The target is a DUF2384 domain-containing protein from Solirubrobacterales bacterium.

Target sequence: MTLTEVGQSETTFAGRLAAAALGSGVGLVDLERLLPVSERTLRRWLDGETNPRPRDRERALEVIVVLEELARVFKPEGAAIWLFAPNPAFDFAKPADLLTEGRYLEVIGAIEAMGEGVFV

Starting nanobody, numbered sequentially along the chain: EVQLVESGGGLVQAGESLRLSCAASGSLSRVLGMGWYRQPPGKQREGVAAISILGRLKYAESVKGRFAISKANAKNTVYLQMNSLRPEDTAVYYCKVRTLAGSYWGQGTQVTVSS

Computed backbone of the complex, before any changes:
Amino acid sequence: MTLTEVGQSETTFAGRLAAAALGSGVGLVDLERLLPVSERTLRRWLDGETNPRPRDRERALEVIVVLEELARVFKPEGAAIWLFAPNPAFDFAKPADLLTEGRYLEVIGAIEAMGEGVFV
Amino acid sequence: EVQLVESGGGLVQAGESLRLSCAASGSLSRVLGMGWYRQPPGKQREGVAAISILGRLKYAESVKGRFAISKANAKNTVYLQMNSLRPEDTAVYYCKVRTLAGSYWGQGTQVTVSS
Repeated sequence: MTLTEVGQSETTFAGRLAAAALGSGVGLVDLERLLPVSERTLRRWLDGETNPRPRDRERALEVIVVLEELARVFKPEGAAIWLFAPNPAFDFAKPADLLTEGRYLEVIGAIEAMGEGVFV
Repeated sequence: EVQLVESGGGLVQAGESLRLSCAASGSLSRVLGMGWYRQPPGKQREGVAAISILGRLKYAESVKGRFAISKANAKNTVYLQMNSLRPEDTAVYYCKVRTLAGSYWGQGTQVTVSS
């Protein structure tokens, strides 16, 4: 892989959200479960028609980062299963529940524990 | 809006040491990881060392035992200590910072190791 392709990956919120969803195999239904916004709002974000308000943007970026980490560890079908299944590492809470509470760094930590280190 | 300032490169003889630094400034969201890549003459850019927000380290096999990455969290600064330098370490070294809002690259600093 060449690094010359990296400079374009984060140009817009819509582009980054779409890429993270595609790379992790998470669909629109899954995004609606992870974010406190309607399917209509998510479609508008993905189409670039609206930008999220600052509060929604921060939460969406947290979810995006987790999806990007999952894509490094799981095949696409596995990420959604992992996110929505009770996990012993979290006293059988779902990783998705931690994300809705803003605890995304704990979720990242668990993902890193499962995978080999990768360059950032 | 985000700036990465790399320093510490230069010309040295084989066996000597250099320390690179990279300071991230500007409107930074949360930093999730920092690292160093290099592009040797005529070759593709390759990963050298990285450190995640949780302190996990990764090194290219060719630099293990000779290079050490560290960070100063209060300054959003990452360092690369390069010991026992060899001519094949000659490259442009790039800092990369991954944040919640995206990833950023430095302009690069030249390291040249003569025999």

The structures and binding effects described here may be plausible, but they are computed, not measured.

## Trial 1: Position 98

With Arg98Leu in the binder's CDR3, the modelled interface deteriorates sharply. Arg98 forms salt bridges with the target's Glu68 and Glu69 and lies against its Val120. Leucine cannot pair with these acids, and the variant finds no reliable binding pose. The positive charge probably matters, despite the target's Arg72 nearby. The starting design remains the parent, on which the next trial builds.

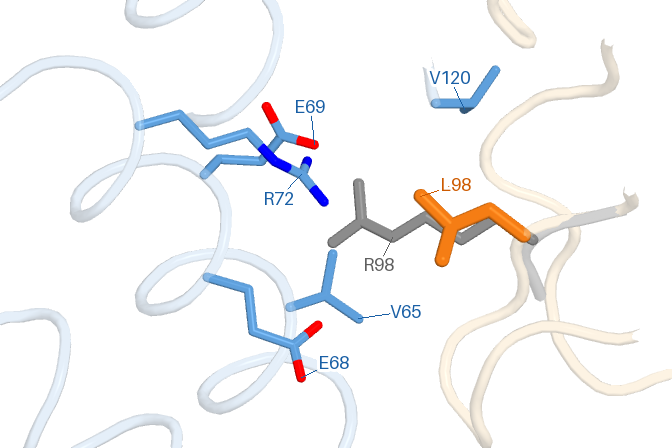
Arg98Leu, laid onto the parent's pose near target Glu68, Glu69 and Arg72, with the old side chain gray, the new one orange and target residues blue. The close-ups each come from a single predicted structure, whose polar contacts are dashed; the text follows the consensus of the predictions, so the two can differ.

## Trial 2: Position 102

Gly102Tyr, also in CDR3, leaves predicted binding essentially unchanged. Glycine only grazes the target's Arg16, and tyrosine adds merely glancing contacts with its Gln8, Ser9 and Arg57. The ring seems to fit without finding a surface to rest on, and the parent stays.

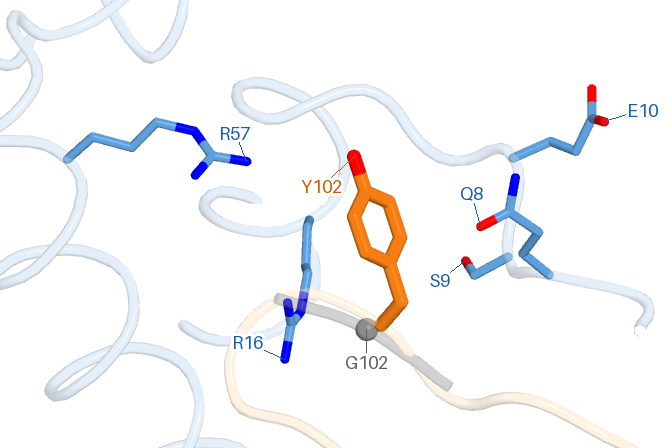
Gly102Tyr with target Gln8, Ser9, Arg16 and Arg57.

## Trial 3: Positions 32 and 59

Leu32Met in CDR1 and Tyr59Arg in CDR2 together are predicted to stabilize the complex. The longer, flexible methionine keeps leucine's contact with target Val65 and also reaches target Tyr104. Position 59 only brushes target Phe119 in either form.

Elsewhere, binder Leu54 settles against target Ile108 and binder Lys96 gains a salt bridge to target Glu5, while binder Arg30 leaves target Leu105. Neither substitution can be credited separately, and both enter the new parent.

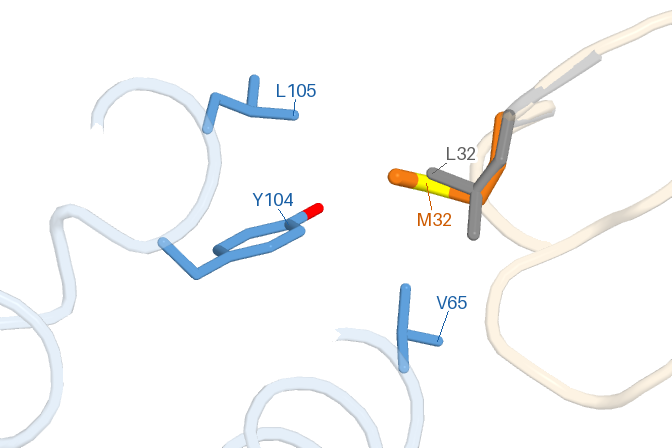
Leu32Met with target Val65, Tyr104 and Leu105.

## Trial 4: Positions 101 and 102

The calculation strongly disfavors Ala101Gln with Gly102Pro. In the parent, the backbone of Ala101 hydrogen-bonds to target Arg16, but the variant has no dependable pose. Proline restricts the backbone far more than glycine and may distort this part of CDR3, although the glutamine could also be responsible. Both are discarded.

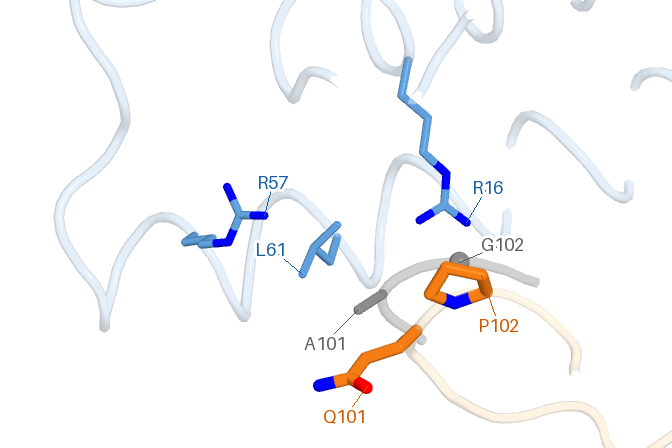
Ala101Gln and Gly102Pro with target Arg16, Arg57 and Leu61.

## Trial 5: Position 54

The variant carrying Leu54His in CDR2 is predicted to bind more tightly. Leucine offers only a nonpolar contact with target Ile108. Histidine keeps it, extends across the target's Gly109 and Glu112, and hydrogen-bonds to both Glu112 and the backbone of Leu105. A ring with polar nitrogens appears well suited to this partly greasy, partly polar helix surface.

The pose shifts, breaking the salt bridge from binder Lys96 to target Glu5 and letting binder Tyr37 hydrogen-bond to the backbone of target Val120. His54 is carried forward.

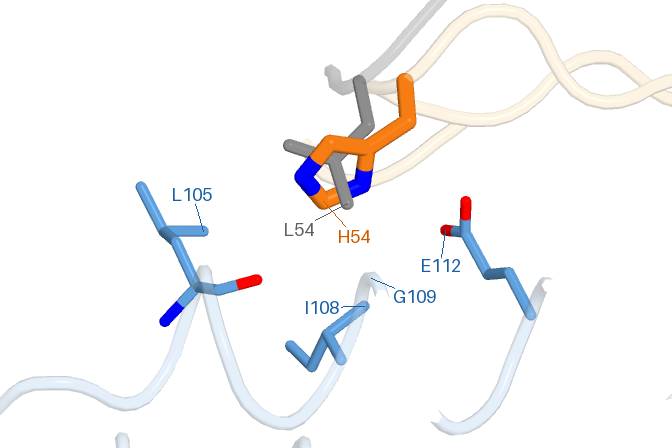
Leu54His with target Leu105, Ile108, Gly109 and Glu112.

## Trial 6: Positions 50, 96 and 100

Combining Ala50Pro, Lys96Asn and Leu100Ile is expected to give a much weaker binder. All three original residues touch the target: Ala50 meets Phe119, Lys96 hydrogen-bonds to the backbone of Val120, and Leu100 nestles among Leu61, Glu62, Val65 and Tyr104.

No convincing pose emerges, so the cause is uncertain. Proline could disturb the strand, asparagine has less reach than lysine, and isoleucine branches closer to the backbone than leucine. The parent is retained.

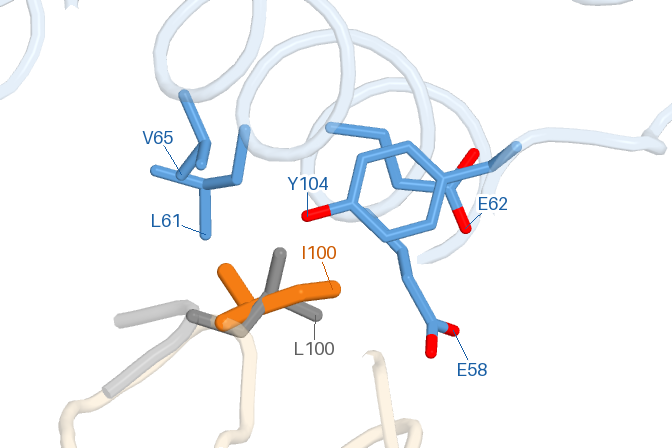
Leu100Ile with target Leu61, Glu62, Val65 and Tyr104.

## Trial 7: Positions 58 and 101

Lys58Tyr with Ala101Asp is disfavored by the calculation. Tyrosine lies against target Phe119, as lysine does. Aspartate keeps the backbone hydrogen bond to target Arg16 and adds a salt bridge to target Arg57, while binder Arg98 regains one to target Glu68. These apparent gains do not explain the outcome, a reminder that extra salt bridges guarantee nothing. Neither substitution is kept.

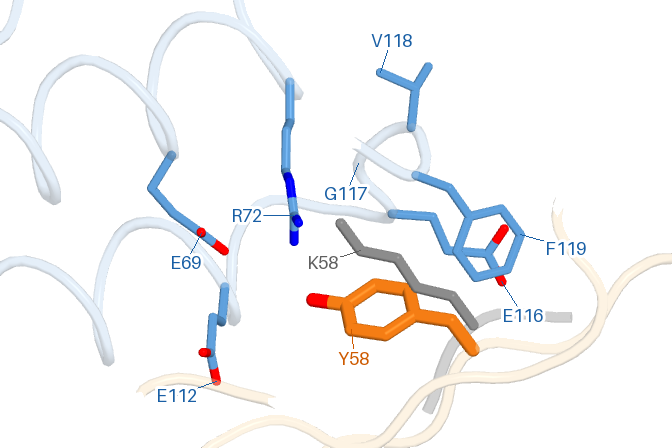
Lys58Tyr with target Glu116, Gly117, Val118 and Phe119.

## Trial 8: Positions 30 and 98

The modelled interface improves with Arg30Lys and Arg98Lys. In this parent, Arg98 pairs only with target Glu69, whereas Lys98 bridges to both Glu68 and Glu69, still close to the like charge of target Arg72. Lys30 gives up arginine's hydrogen bond to target Tyr104 and its packing against target Leu105.

Position 98 looks the likelier source of the gain, since lysine preserves the charge that leucine lacks in trial 1, but the pair is not separated. Both lysines join the parent.

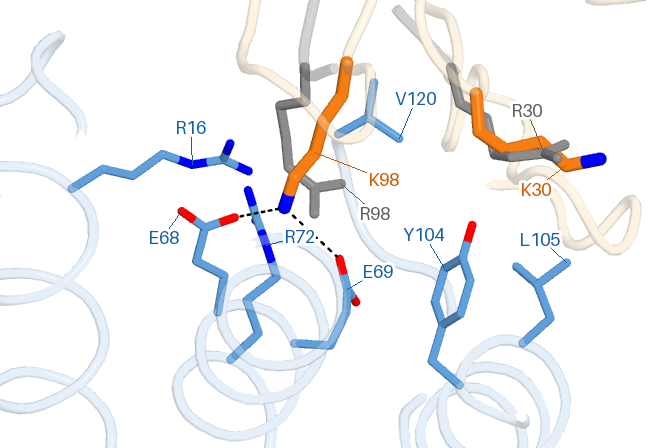
Arg98Lys and Arg30Lys with target Glu68, Glu69, Arg72, Tyr104 and Leu105.

## Trial 9: Positions 33 and 35

Gly33Asn and Gly35Arg, both in CDR1, are predicted to destabilize the complex severely. The two glycines lie just within reach of target Val120. Asn33 only skims target Glu69, while Arg35 forms a salt bridge with it and presses against target Arg72.

The pose shifts, and CDR2 pays: binder Ile53, His54 and Lys58 lose contacts with target Leu105, Gly109 and Gly117, respectively. One possibility is that position 35 has too little room for arginine. The parent stands.

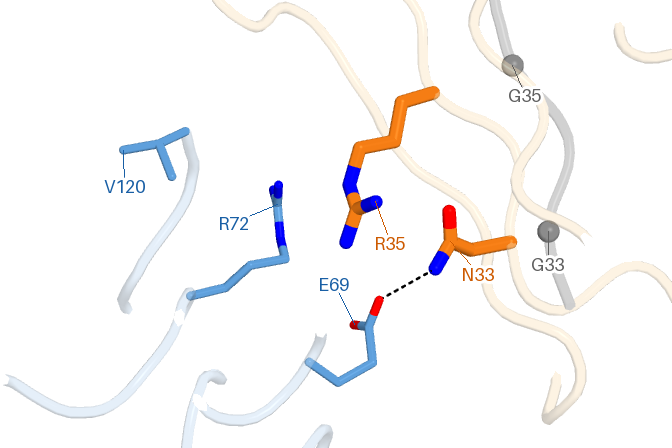
Gly35Arg and Gly33Asn with target Glu69, Arg72 and Val120.

## Trial 10: Positions 34 and 101

With Met34Ile and Ala101Asp, the binder is predicted to bind far more weakly. Isoleucine loses methionine's faint contact with target Val120, and binder His54 no longer rests on target Glu112. Asp101 again pairs with target Arg57.

These small changes hardly explain so large a decline. Position 34 usually points into a nanobody's core, so its effect could be indirect. Aspartate is also suspect after trial 7, and both substitutions are dropped.

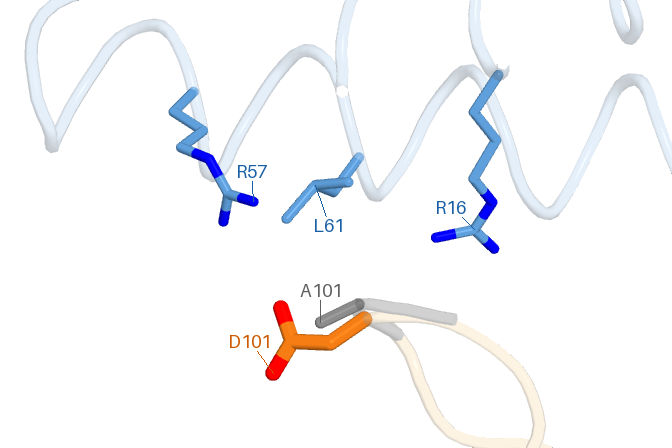
Ala101Asp with target Arg16, Arg57 and Leu61.

## Trial 11: Positions 100 and 102

Under Leu100Tyr and Gly102Asn, the modelled interface deteriorates greatly. Tyr100 keeps the backbone bond to target Arg16, but trades leucine's contacts with target Val65 and Tyr104 for one with target Glu58. Asn102 makes no lasting contact.

The larger ring may not fit leucine's niche. The pose shifts, and although binder Lys30 gains salt bridges to target Glu58 and Glu62, binder Ile53, His54 and Lys58 each lose a contact. The parent is unchanged.

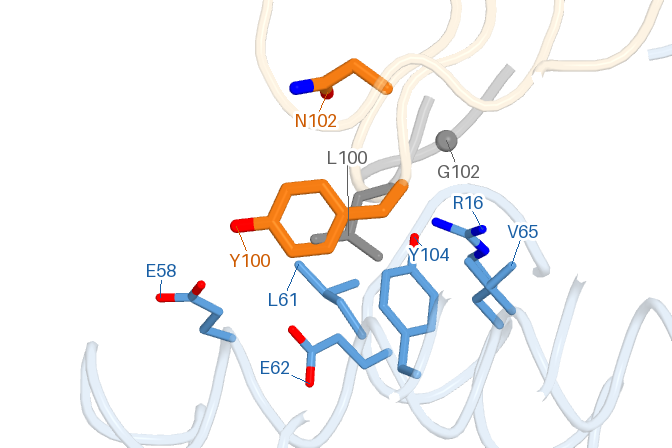
Leu100Tyr and Gly102Asn with target Arg16, Glu58, Val65 and Tyr104.

## Trial 12: Positions 50, 101 and 102

Ala50Gly, Ala101Phe and Gly102Phe together are heavily disfavored by the calculation. Removing alanine's methyl group largely uncovers target Phe119 and Val120. Phe101 lies against target Glu58 and Leu61 but loses the backbone hydrogen bond to target Arg16, and Phe102 finds no steady partner. The added aromatic surface apparently cannot replace the parent's close fit, so none is adopted.

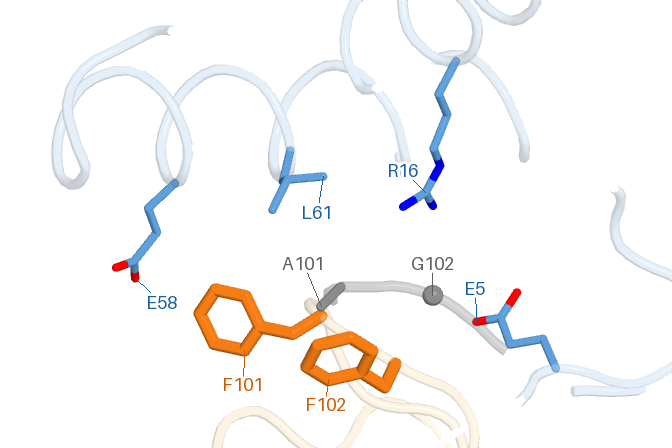
Ala101Phe and Gly102Phe with target Arg16, Glu58 and Leu61.

## Trial 13: Positions 54, 98 and 101

A much weaker binder is expected from His54Leu, Lys98Arg and Ala101Val. Leu54 retains only the contact with target Ile108, giving up histidine's hydrogen bonds, and Arg98 pairs with target Glu69 but not Glu68. Val101 preserves the backbone bond to target Arg16. Undoing two earlier substitutions probably explains much of the loss, though valine may contribute. The parent is kept.

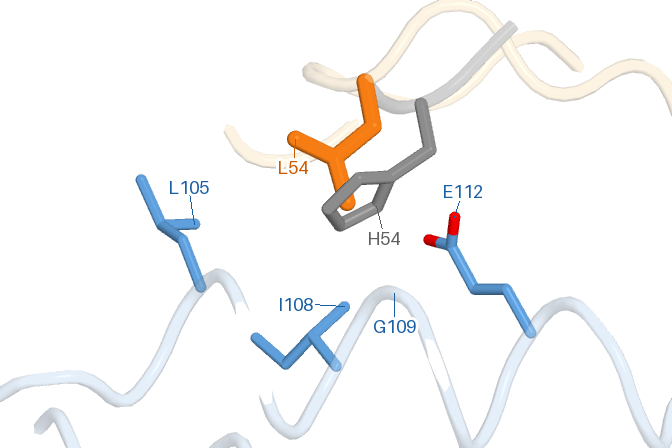
His54Leu with target Leu105, Ile108, Gly109 and Glu112.

## Trial 14: Positions 32, 33 and 50

Met32Leu, Gly33Arg and Ala50Ile are together predicted to stabilize the complex. Leu32 rests on target Val65, where this parent's methionine rests on target Tyr104. In place of glycine's slight contact, Arg33 forms a salt bridge with target Glu69 and lies along target Arg72, despite their like charges. Ile50 keeps alanine's contact with target Phe119, though not with Val120, and binder Lys58 gains a salt bridge to target Glu116.

Arginine reaches Glu69 from position 35 in trial 9 too, but here the overall pose holds, suggesting that where the charge is anchored matters. All three substitutions pass into the parent, with the credit shared.

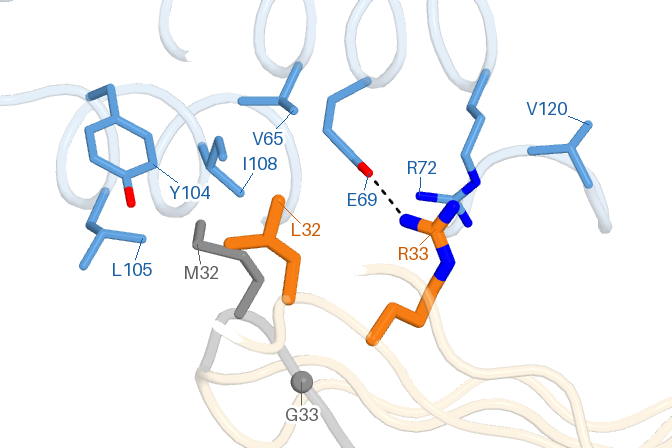
Met32Leu and Gly33Arg with target Val65, Glu69, Arg72 and Tyr104.

## Trial 15: Positions 32 and 100

Leu32Tyr with Leu100Asn is predicted to weaken binding greatly. Tyr32 keeps target Val65 and reaches target Ile108. Asn100 adds hydrogen bonds involving target Glu58 and Tyr104 but loses leucine's contact with Val65.

The pose shifts, and binder His54 loses both target Ile108 and its hydrogen bond to target Glu112. A polar amide may be a poor match for leucine's largely nonpolar niche, or the tyrosine may displace the binder. Both are set aside.

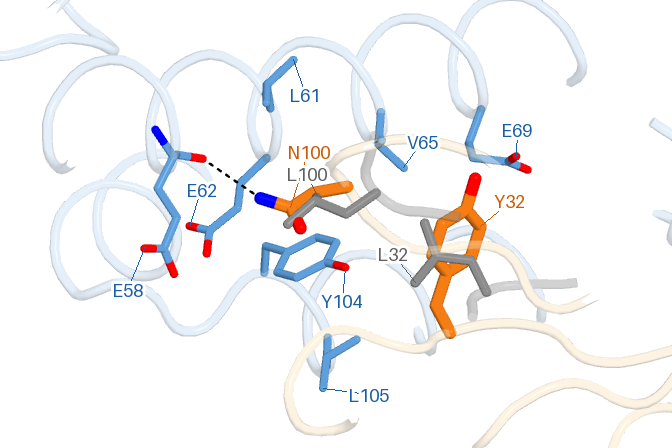
Leu100Asn and Leu32Tyr with target Glu58, Leu61, Val65 and Tyr104.

## Trial 16: Positions 56 and 102

The modelled interface deteriorates with Arg56Tyr and Gly102Glu. Arg56 lies across target Glu112 and Ala113, whereas tyrosine covers Glu112 and Glu116. Glu102 only grazes target Glu10 and Arg16. Removing a positive charge beside one acidic patch and adding a negative charge near another acid could both be costly. The parent stays.

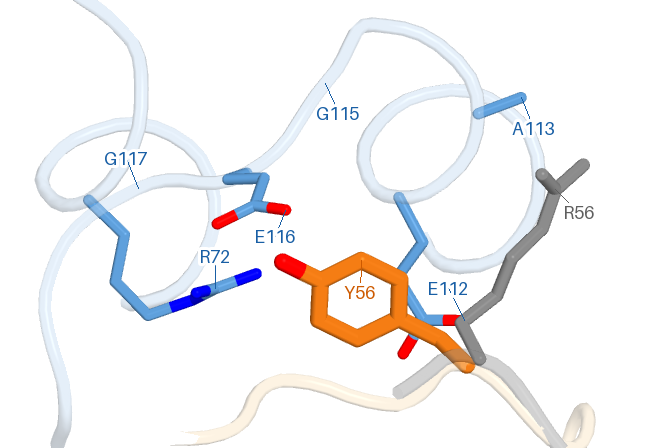
Arg56Tyr with target Glu112, Ala113 and Glu116.

## Trial 17: Position 102

On its own, Gly102Leu is predicted to destabilize the complex. Like glycine, leucine makes only fleeting contact with target Arg16, and it also brushes target Ser9. The contacts do not explain the loss, and bulk alone is an unlikely cause, since tyrosine is tolerated in trial 2, albeit in an earlier parent. Glycine remains.

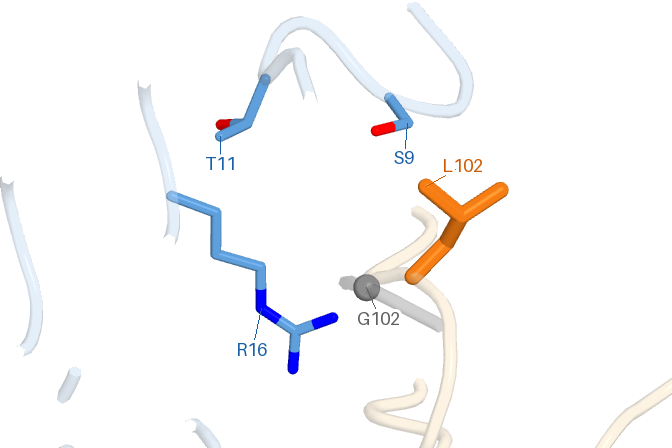
Gly102Leu with target Ser9, Thr11 and Arg16.

## Trial 18: Positions 30, 33 and 54

The calculation strongly disfavors the combination of Lys30Asn, Arg33Gly and His54Leu, which yields no trustworthy pose. Lys30 has little direct contact to lose, but the other substitutions remove Arg33's salt bridge to target Glu69 and His54's hydrogen bonds to target Leu105 and Glu112. Losing both attachment points is a plausible cause, and the parent is retained.

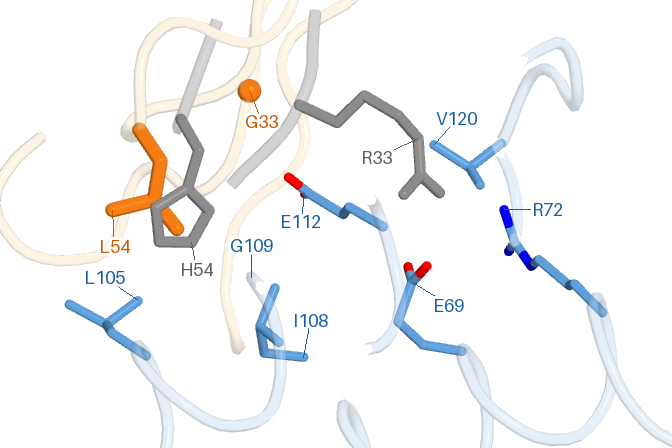
His54Leu and Arg33Gly with target Glu69, Arg72, Leu105 and Glu112.

## The resulting design

The best design overall comes from trial 14. It carries Arg30Lys, Gly33Arg, Ala50Ile, Leu54His, Tyr59Arg and Arg98Lys, with position 32 back at leucine. Its interface is confidently modelled, and it is predicted to bind much more tightly than the starting nanobody.

Final sequence: EVQLVESGGGLVQAGESLRLSCAASGSLSKVLRMGWYRQPPGKQREGVAIISIHGRLKRAESVKGRFAISKANAKNTVYLQMNSLRPEDTAVYYCKVKTLAGSYWGQGTQVTVSS

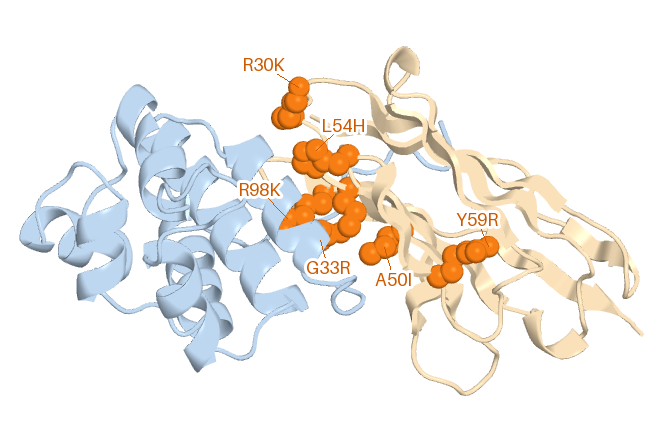
The whole final complex, with the target pale blue, the binder pale orange and side chains that differ from the start as orange spheres.

## What this target wants

The predictions favor positive charge facing the target's Glu68 and Glu69, supplied by binder Lys98 and Arg33. They also favor histidine at binder position 54, where it both packs and hydrogen-bonds along the target helix from Leu105 to Glu112. Only at 54 does a single substitution isolate a gain.

The preferred designs keep Leu100 against target Leu61, Val65 and Tyr104, leucine or methionine at 32, and Ala101, whose backbone joins that of Leu100 in holding target Arg16. At the target's tail, binder Ile50 and Tyr37 cover Phe119, Tyr37 and Lys96 bond to the backbone of Val120, and Lys58 pairs with Glu116.

The calculations argue against leucine at 98 or 54 and show no benefit from enlarging Gly102. Replacing Leu100 or Ala101, crowding position 35 and introducing proline also fare poorly, though only ever in combinations. Above all, they disfavor new contacts that come at the expense of the grip held by CDR2.